Side-chain replacements in a nanobody against a bacterial monooxygenase

The target was a bacterial antibiotic biosynthesis monooxygenase: MTESKTRYGFTGSFKTKPGKGADMIAILLQAAESVRTAKGCHLYIISQDEKDPDNIHVFETWDSREDHDNSLKMEDSKGLIAQAMPLLEGKPQGMSLKVFGGAGLK

The starting nanobody, numbered sequentially rather than by an antibody scheme, was: QWQLVESGGGLVQAGGSLRLSCTASGFTFSVLIMGWYRQTAGNEREWVAFIDTDGTTKYADSVKGRFTISRDNAKNTVYLQMNSLKPEDTAVYYCAAIIDYSIFEFHWGQGTPVTVSS

Predicted complex (target, then binder):
């Protein structure tokens, strides 16, 4: 019997206005804190490009796409997207992923 | 697929007014955060205003008190009333839409040019 289980992943990036990368990080860290109570979240990682402080990345893993999509509708999350809009310099990029596991995932 | 169609741009003298409209289709309008961005030649797009699903509005400092964003959910339309226009407001104005539960469902319109002459 195989114990392997495919999970849902998401990776995305945000290009902010010059000098606003830290503000975006703060917003995304609030989102990360709110998902601590979200069903099915395993990782929610906020990163900054070492060579471009205004290029911010998110990497997430979840039990399922449904759990991820439900987290976006949480009350704590509603205002965060509206706070992010003024900071954006372009369209955010995102990609849904099949997650096969890895070091650090249970 | 999403469609965002802007209208109402044009040439206006300083101190004048314009009303921009943007009609959205291809998604449920009531879950969209709607906004306006603008772009001058040689620069990146600049946020102007947004209106959230509950009607909450916010404005860039450069337009506060002069511009008003509003929405008509029955018509799937967002408006930008631009008063007391200045030459610095000259730009291509883009309607933008984000689903209130996914920042990665972010869409632009084609843009409507606004020229404010001195």

Nothing was measured at the bench; all structures and effects on binding were computed.

In the first trial, following F104V, the nanobody was predicted to bind less tightly. F104, in CDR3, had lain across the target's strand residues F10, G12, F14, Q93 and G94 and its loop residue P92. Glycines leave backbone exposed for a flat ring to rest on, and valine was probably too short to cover it. The variant could not be placed reliably, and the starting design remained the current lead.

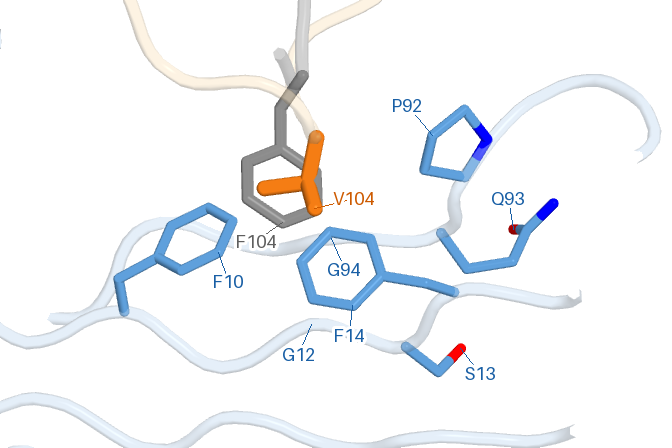
F104V, with the old side chain in gray, the new one in orange and target residues, including F10, G12, F14 and P92, in blue. The close-ups each come from a single predicted structure, whose polar contacts are dashed; the text counts only contacts that most of the models share.

Following I98L+F106I, the target was expected to be bound worse than by the current lead. In CDR3, I98 had rested against target M85, and F106 against the target loop at L88, K91 and P92. No dependable arrangement emerged, and the two effects could not be separated.

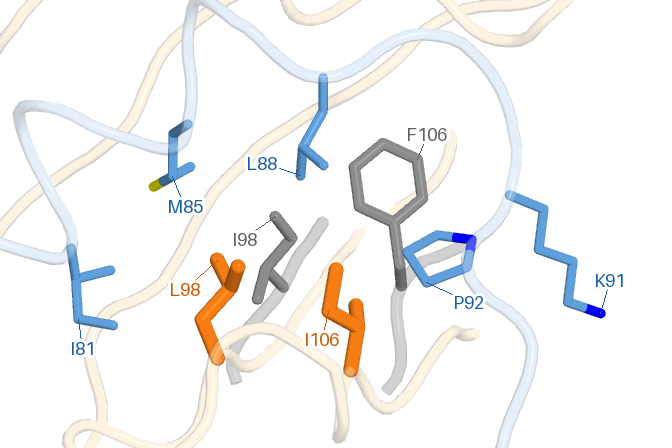
I98L+F106I beside target M85, L88, K91 and P92.

Given I33V, the variant was expected to fall short of the current lead. I33, in CDR1, had met the target's helical residues I81 and M85. Removing a methyl group may have loosened that hydrophobic fit, though the variant's placement was too uncertain to show it.

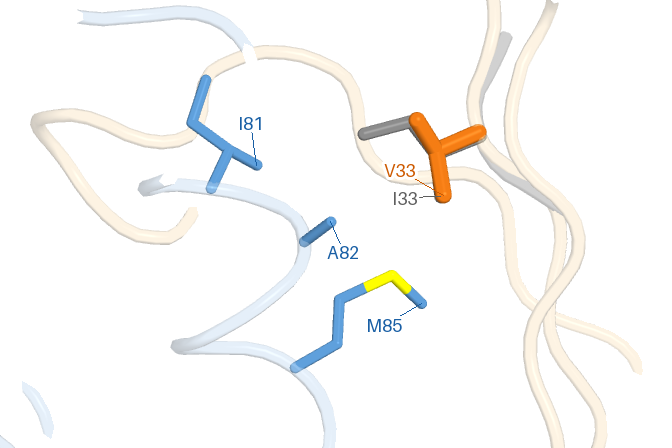
I33V overlaid on the earlier pose, near target I81, A82 and M85.

The next trial modeled I98Y, which appeared to impair binding. A large ring replaced the compact side chain next to target M85, and the complex had no convincing geometry. Crowding was a plausible cause.

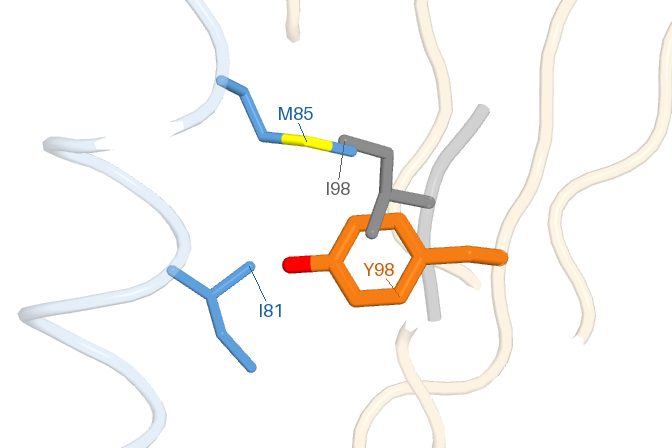
I98Y beside target I81 and M85.

D100V+I103K weakened predicted binding. In CDR3, D100 had only grazed target L72, K78 and I81, whereas I103 had nestled among target F14, I81 and L88. A charged lysine would suit that greasy patch poorly, but with two replacements and no reliable structure, the cause stayed open.

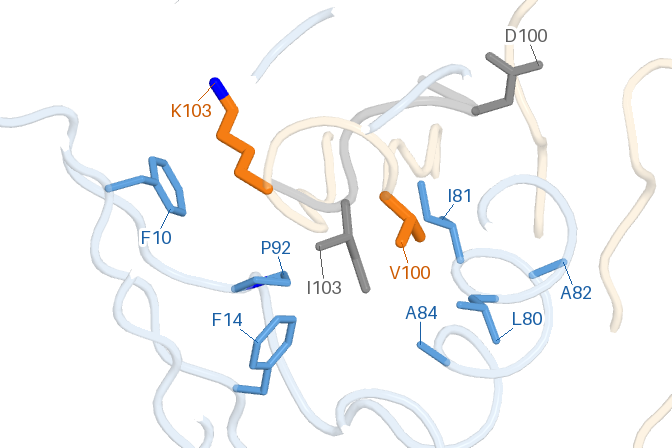
D100V+I103K overlaid on the earlier pose, near target F10, F14, I81 and P92.

Following I99A, the nanobody was predicted to bind far more tightly, and this variant became the current lead. Both side chains at this CDR3 position merely brushed target I81. Elsewhere, binder I103 gained a contact with target P92, and binder Y101 lost one with target K73. Direct contacts did not explain so large a gain; perhaps the smaller residue let CDR3 settle more comfortably.

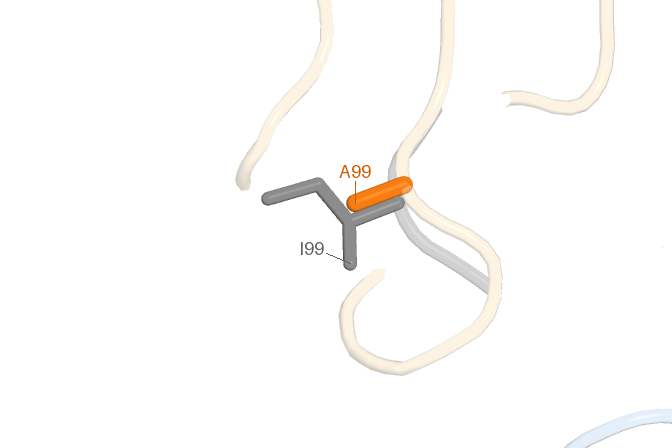
I99A in the nanobody, with no target residue near enough to draw.

Following Y101F, the target was expected to be bound far worse than by the current lead. Y101, in CDR3, now made only glancing contact with target L72 and I81, yet without its hydroxyl the nanobody had no well-defined position. Those light contacts did not account for the loss.

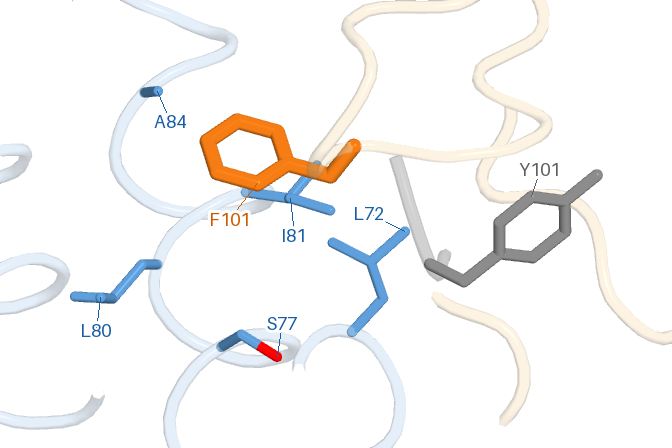
Y101F overlaid on the earlier pose, near target L72, S77 and I81.

Given K58E+Y101F, the variant was expected to fall far short of the current lead. K58, in CDR2, had skimmed target P86, while the glutamate found no lasting partner. The nanobody shifted, bringing F101 against target L72 and F104 against target V58, but binder I103, F104 and W108 lost target P92, G94 and G90, respectively. Y101F had been very costly alone, so K58E's share was unclear.

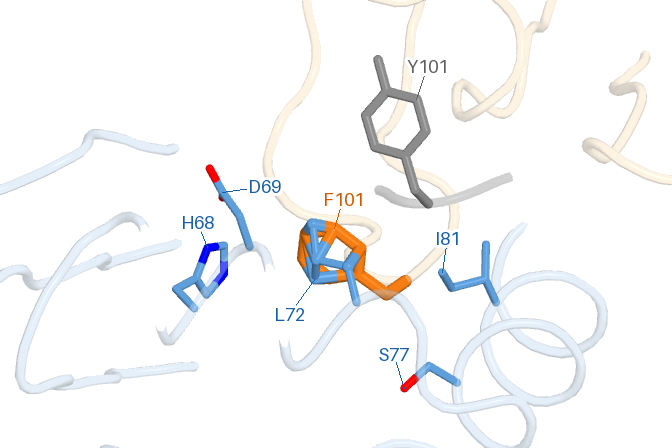
Y101F in the double variant, near target H68, L72, S77 and I81.

Modeled next was F106D, which appeared to impair binding severely. The ring had lain against target L88, K91 and P92. Aspartate might in principle pair with that lysine, but no trustworthy complex resulted, suggesting that this loop needed a broad nonpolar partner more than an opposite charge.

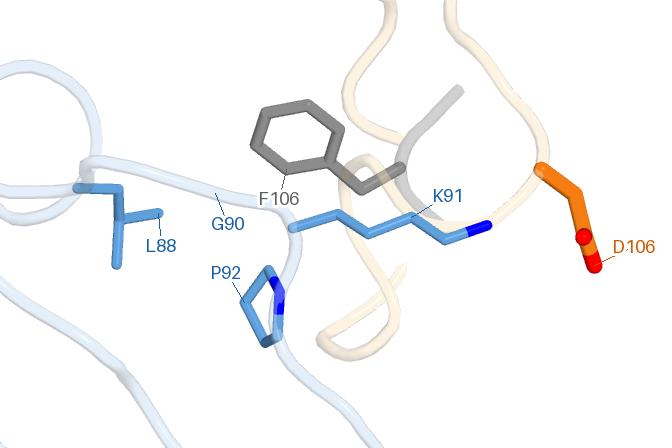
F106D overlaid on the earlier pose, near target L88, K91 and P92.

Y101K+F104S greatly weakened predicted binding. Of the target surface once covered by the ring, S104 kept only F10. The nanobody moved, with K101 reaching target M74 and D76, while binder I103 left target I81 and binder F106 left target K91. Losing the ring at 104 was a likely contributor, given F104V, though this trial did not isolate it.

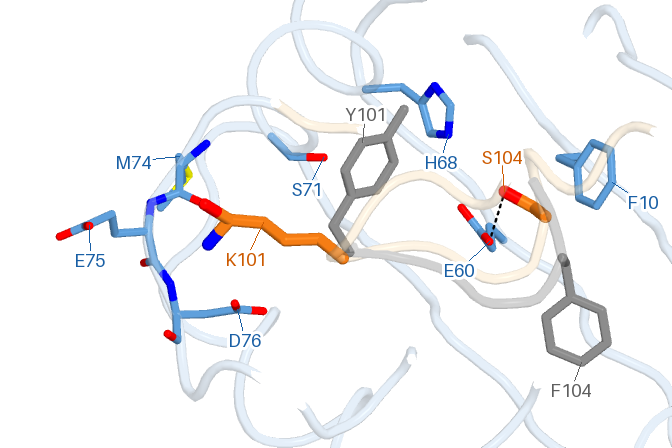
Y101K+F104S near target F10, M74 and D76, with the old binder overlaid on the new pose.

Following K58Y+D100L, the nanobody was predicted to bind far less tightly. Y58 met target A82, and L100 met target M74, E75, D76 and I81. However, the binder shifted, pulling its I103 off target I81 and its F104 off target P92 and Q93. New contacts at the edge apparently could not make up for disturbing the center.

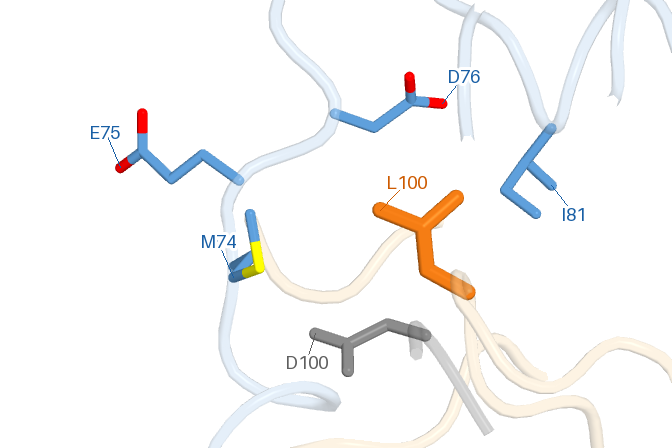
D100L near target M74, E75, D76 and I81, with the old binder overlaid on the new pose.

Following D100A, the target was expected to be bound worse than by the current lead. Alanine kept the faint contact with target I81 but not the one with K78. An attraction between the aspartate and that target lysine may have been useful even without close packing.

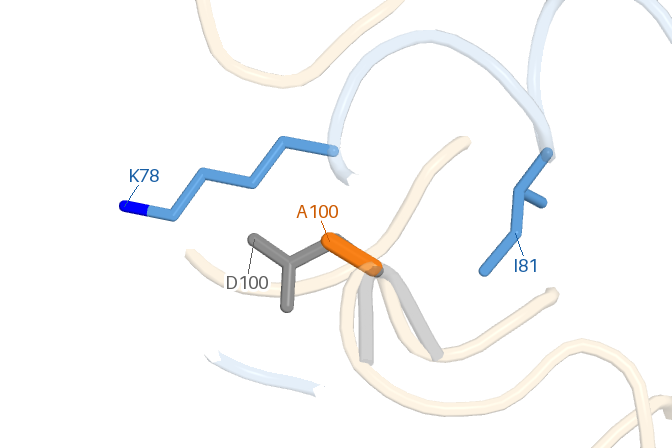
D100A beside target K78 and I81.

Given K58L, the variant was expected to fall short of the current lead. A marginal contact with target P86 gave way to an equally marginal one with A82, and binder Y101 picked up target K78. These changes offered no clear reason for the decline.

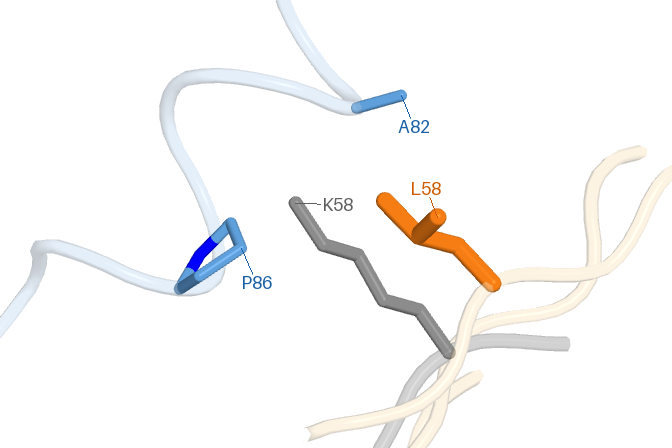
K58L beside target A82 and P86.

When Y101E was modeled, it appeared to impair binding. The glutamate lay loosely by target L72, K73, S77 and I81, and binder I98 gained target I81. The penalty was milder than with phenylalanine, hinting that a polar tip mattered here, although tyrosine outdid both.

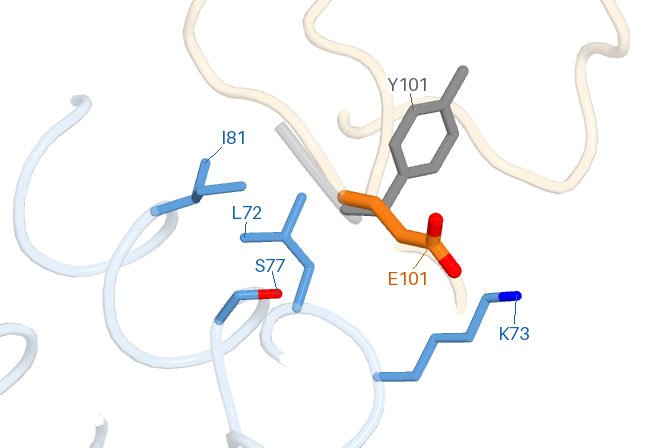
Y101E beside target L72, K73, S77 and I81.

F104S, on its own, sharply weakened predicted binding and left the nanobody's position uncertain. Small, polar serine presumably could not replace a ring spanning the target strands from F10 and F14 to Q93 and G94. Y101K was therefore not needed for a large loss.

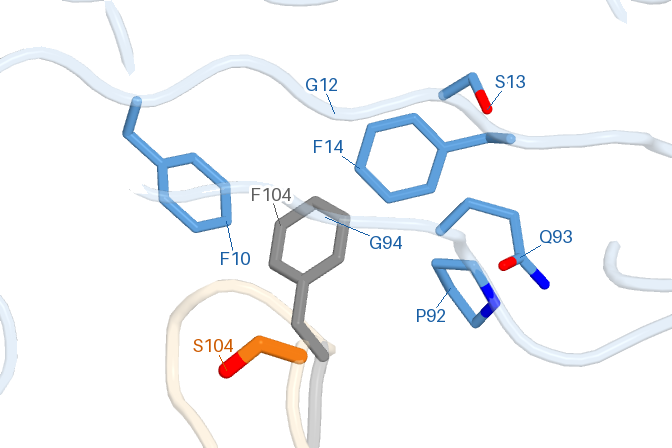
F104S overlaid on the earlier pose, near target F10, F14, Q93 and G94.

Following I103L, the nanobody was predicted to bind less tightly. Leucine retained target F14 and I81 but lost L88 and P92. Since the two side chains are alike in size and hydrophobicity, the position of the branch seemed to decide whether the target loop was reached.

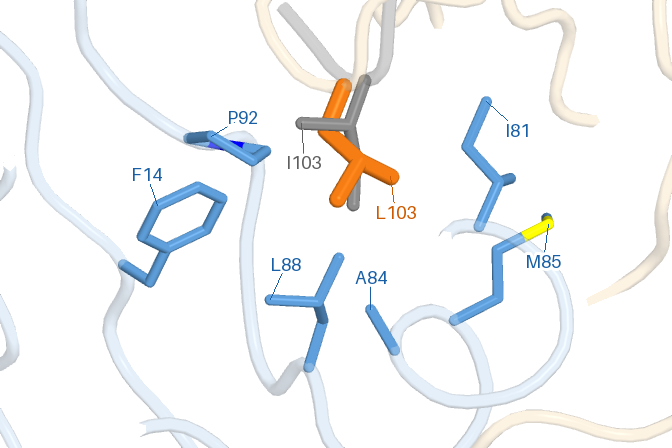
I103L among target F14, I81, L88 and P92.

Following F50M+I98V, the target was expected to be bound better, and the variant became the current lead. In CDR2, M50 kept target A82 and P86 but lost the ring's contact with M85. V98 still touched target M85, and binder I33 gained target A82. This trial alone could not say which replacement helped.

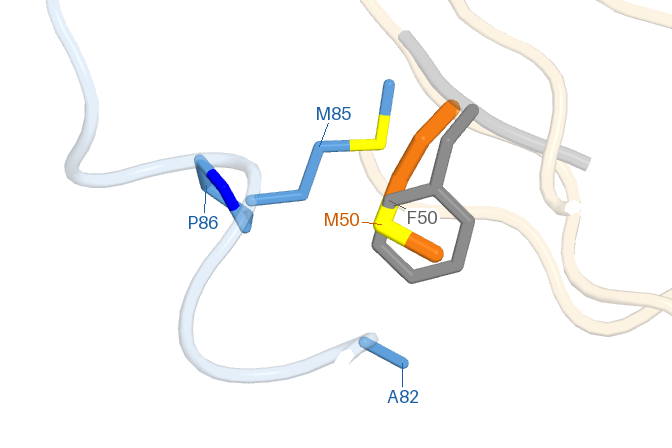
F50M beside target A82, M85 and P86.

Given M50F, the variant was expected to surpass the current lead, and it was carried forward. The restored ring regained target M85, and binder I33 moved back from target A82 to M85. Only I98V now distinguished this design from the earlier I99A lead, so the valine deserved credit for the preceding gain. Together with I98Y, this suggested limited room at position 98.

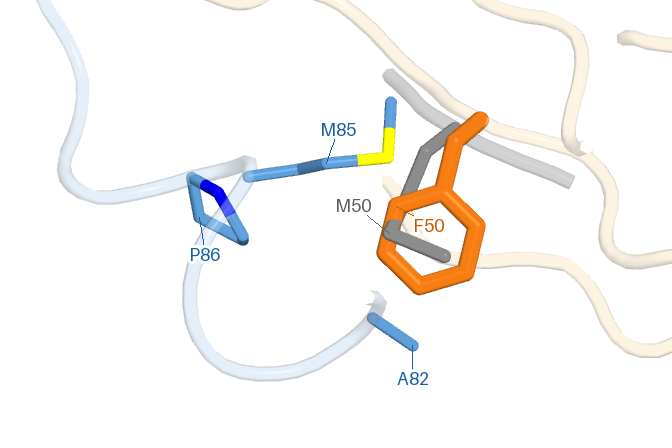
M50F beside target A82, M85 and P86.

Modeled next was I33T+D100P, which appeared to impair binding severely. T33 kept target M85 but traded I81 for A82, while P100 met target L72 and M74 instead of K78. Despite some new contacts elsewhere, binder F104 lost target G94 and binder W108 lost target G90. A polar group against the helix, the lost charge or a stiffened CDR3 could each have contributed.

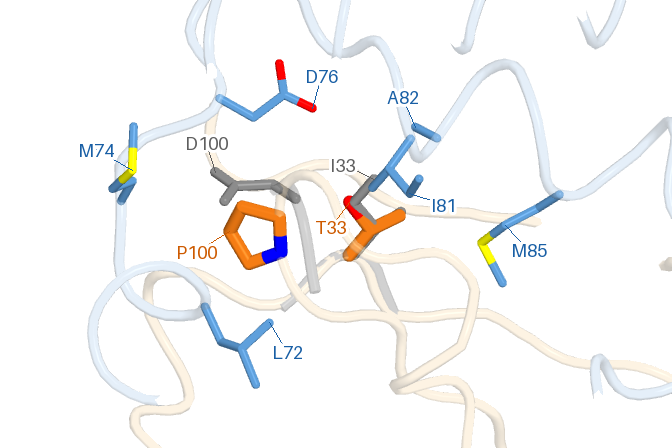
I33T+D100P near target L72, M74, A82 and M85, with the old binder overlaid on the new pose.

The best design overall carried I98V+I99A, gave a confidently modeled interface and was predicted to bind far better than the start: QWQLVESGGGLVQAGGSLRLSCTASGFTFSVLIMGWYRQTAGNEREWVAFIDTDGTTKYADSVKGRFTISRDNAKNTVYLQMNSLKPEDTAVYYCAAVADYSIFEFHWGQGTPVTVSS

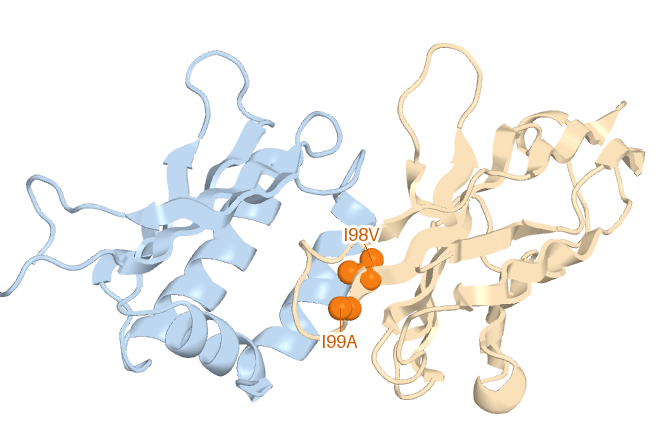
The final complex, with the target in pale blue, the nanobody in pale orange and its V98 and A99 side chains as orange spheres.

For this target, the predictions favored a closely fitted, largely hydrophobic surface. In CDR3, that meant phenylalanine at 104 over the target strands, isoleucine at 103 between target F14, I81, L88 and P92, and phenylalanine at 106 against target K91 and P92. Binder I33, F50 and V98 gathered around target M85. In the framework, Y37 hydrogen-bonded to the backbone of target M85, W47 met target P86 and W108 met target G90, while E44 sat near the like-charged target E89; none of these four was varied.

The predicted gains came from smaller side chains, valine at 98 and alanine at 99, with the binder's K58, D100 and Y101 best kept despite their modest contacts. The predictions argued against shrinking the central aromatic residues, putting charge into the hydrophobic patch, adding bulk at 98, or gaining peripheral contacts at the expense of those made by I103 and F104.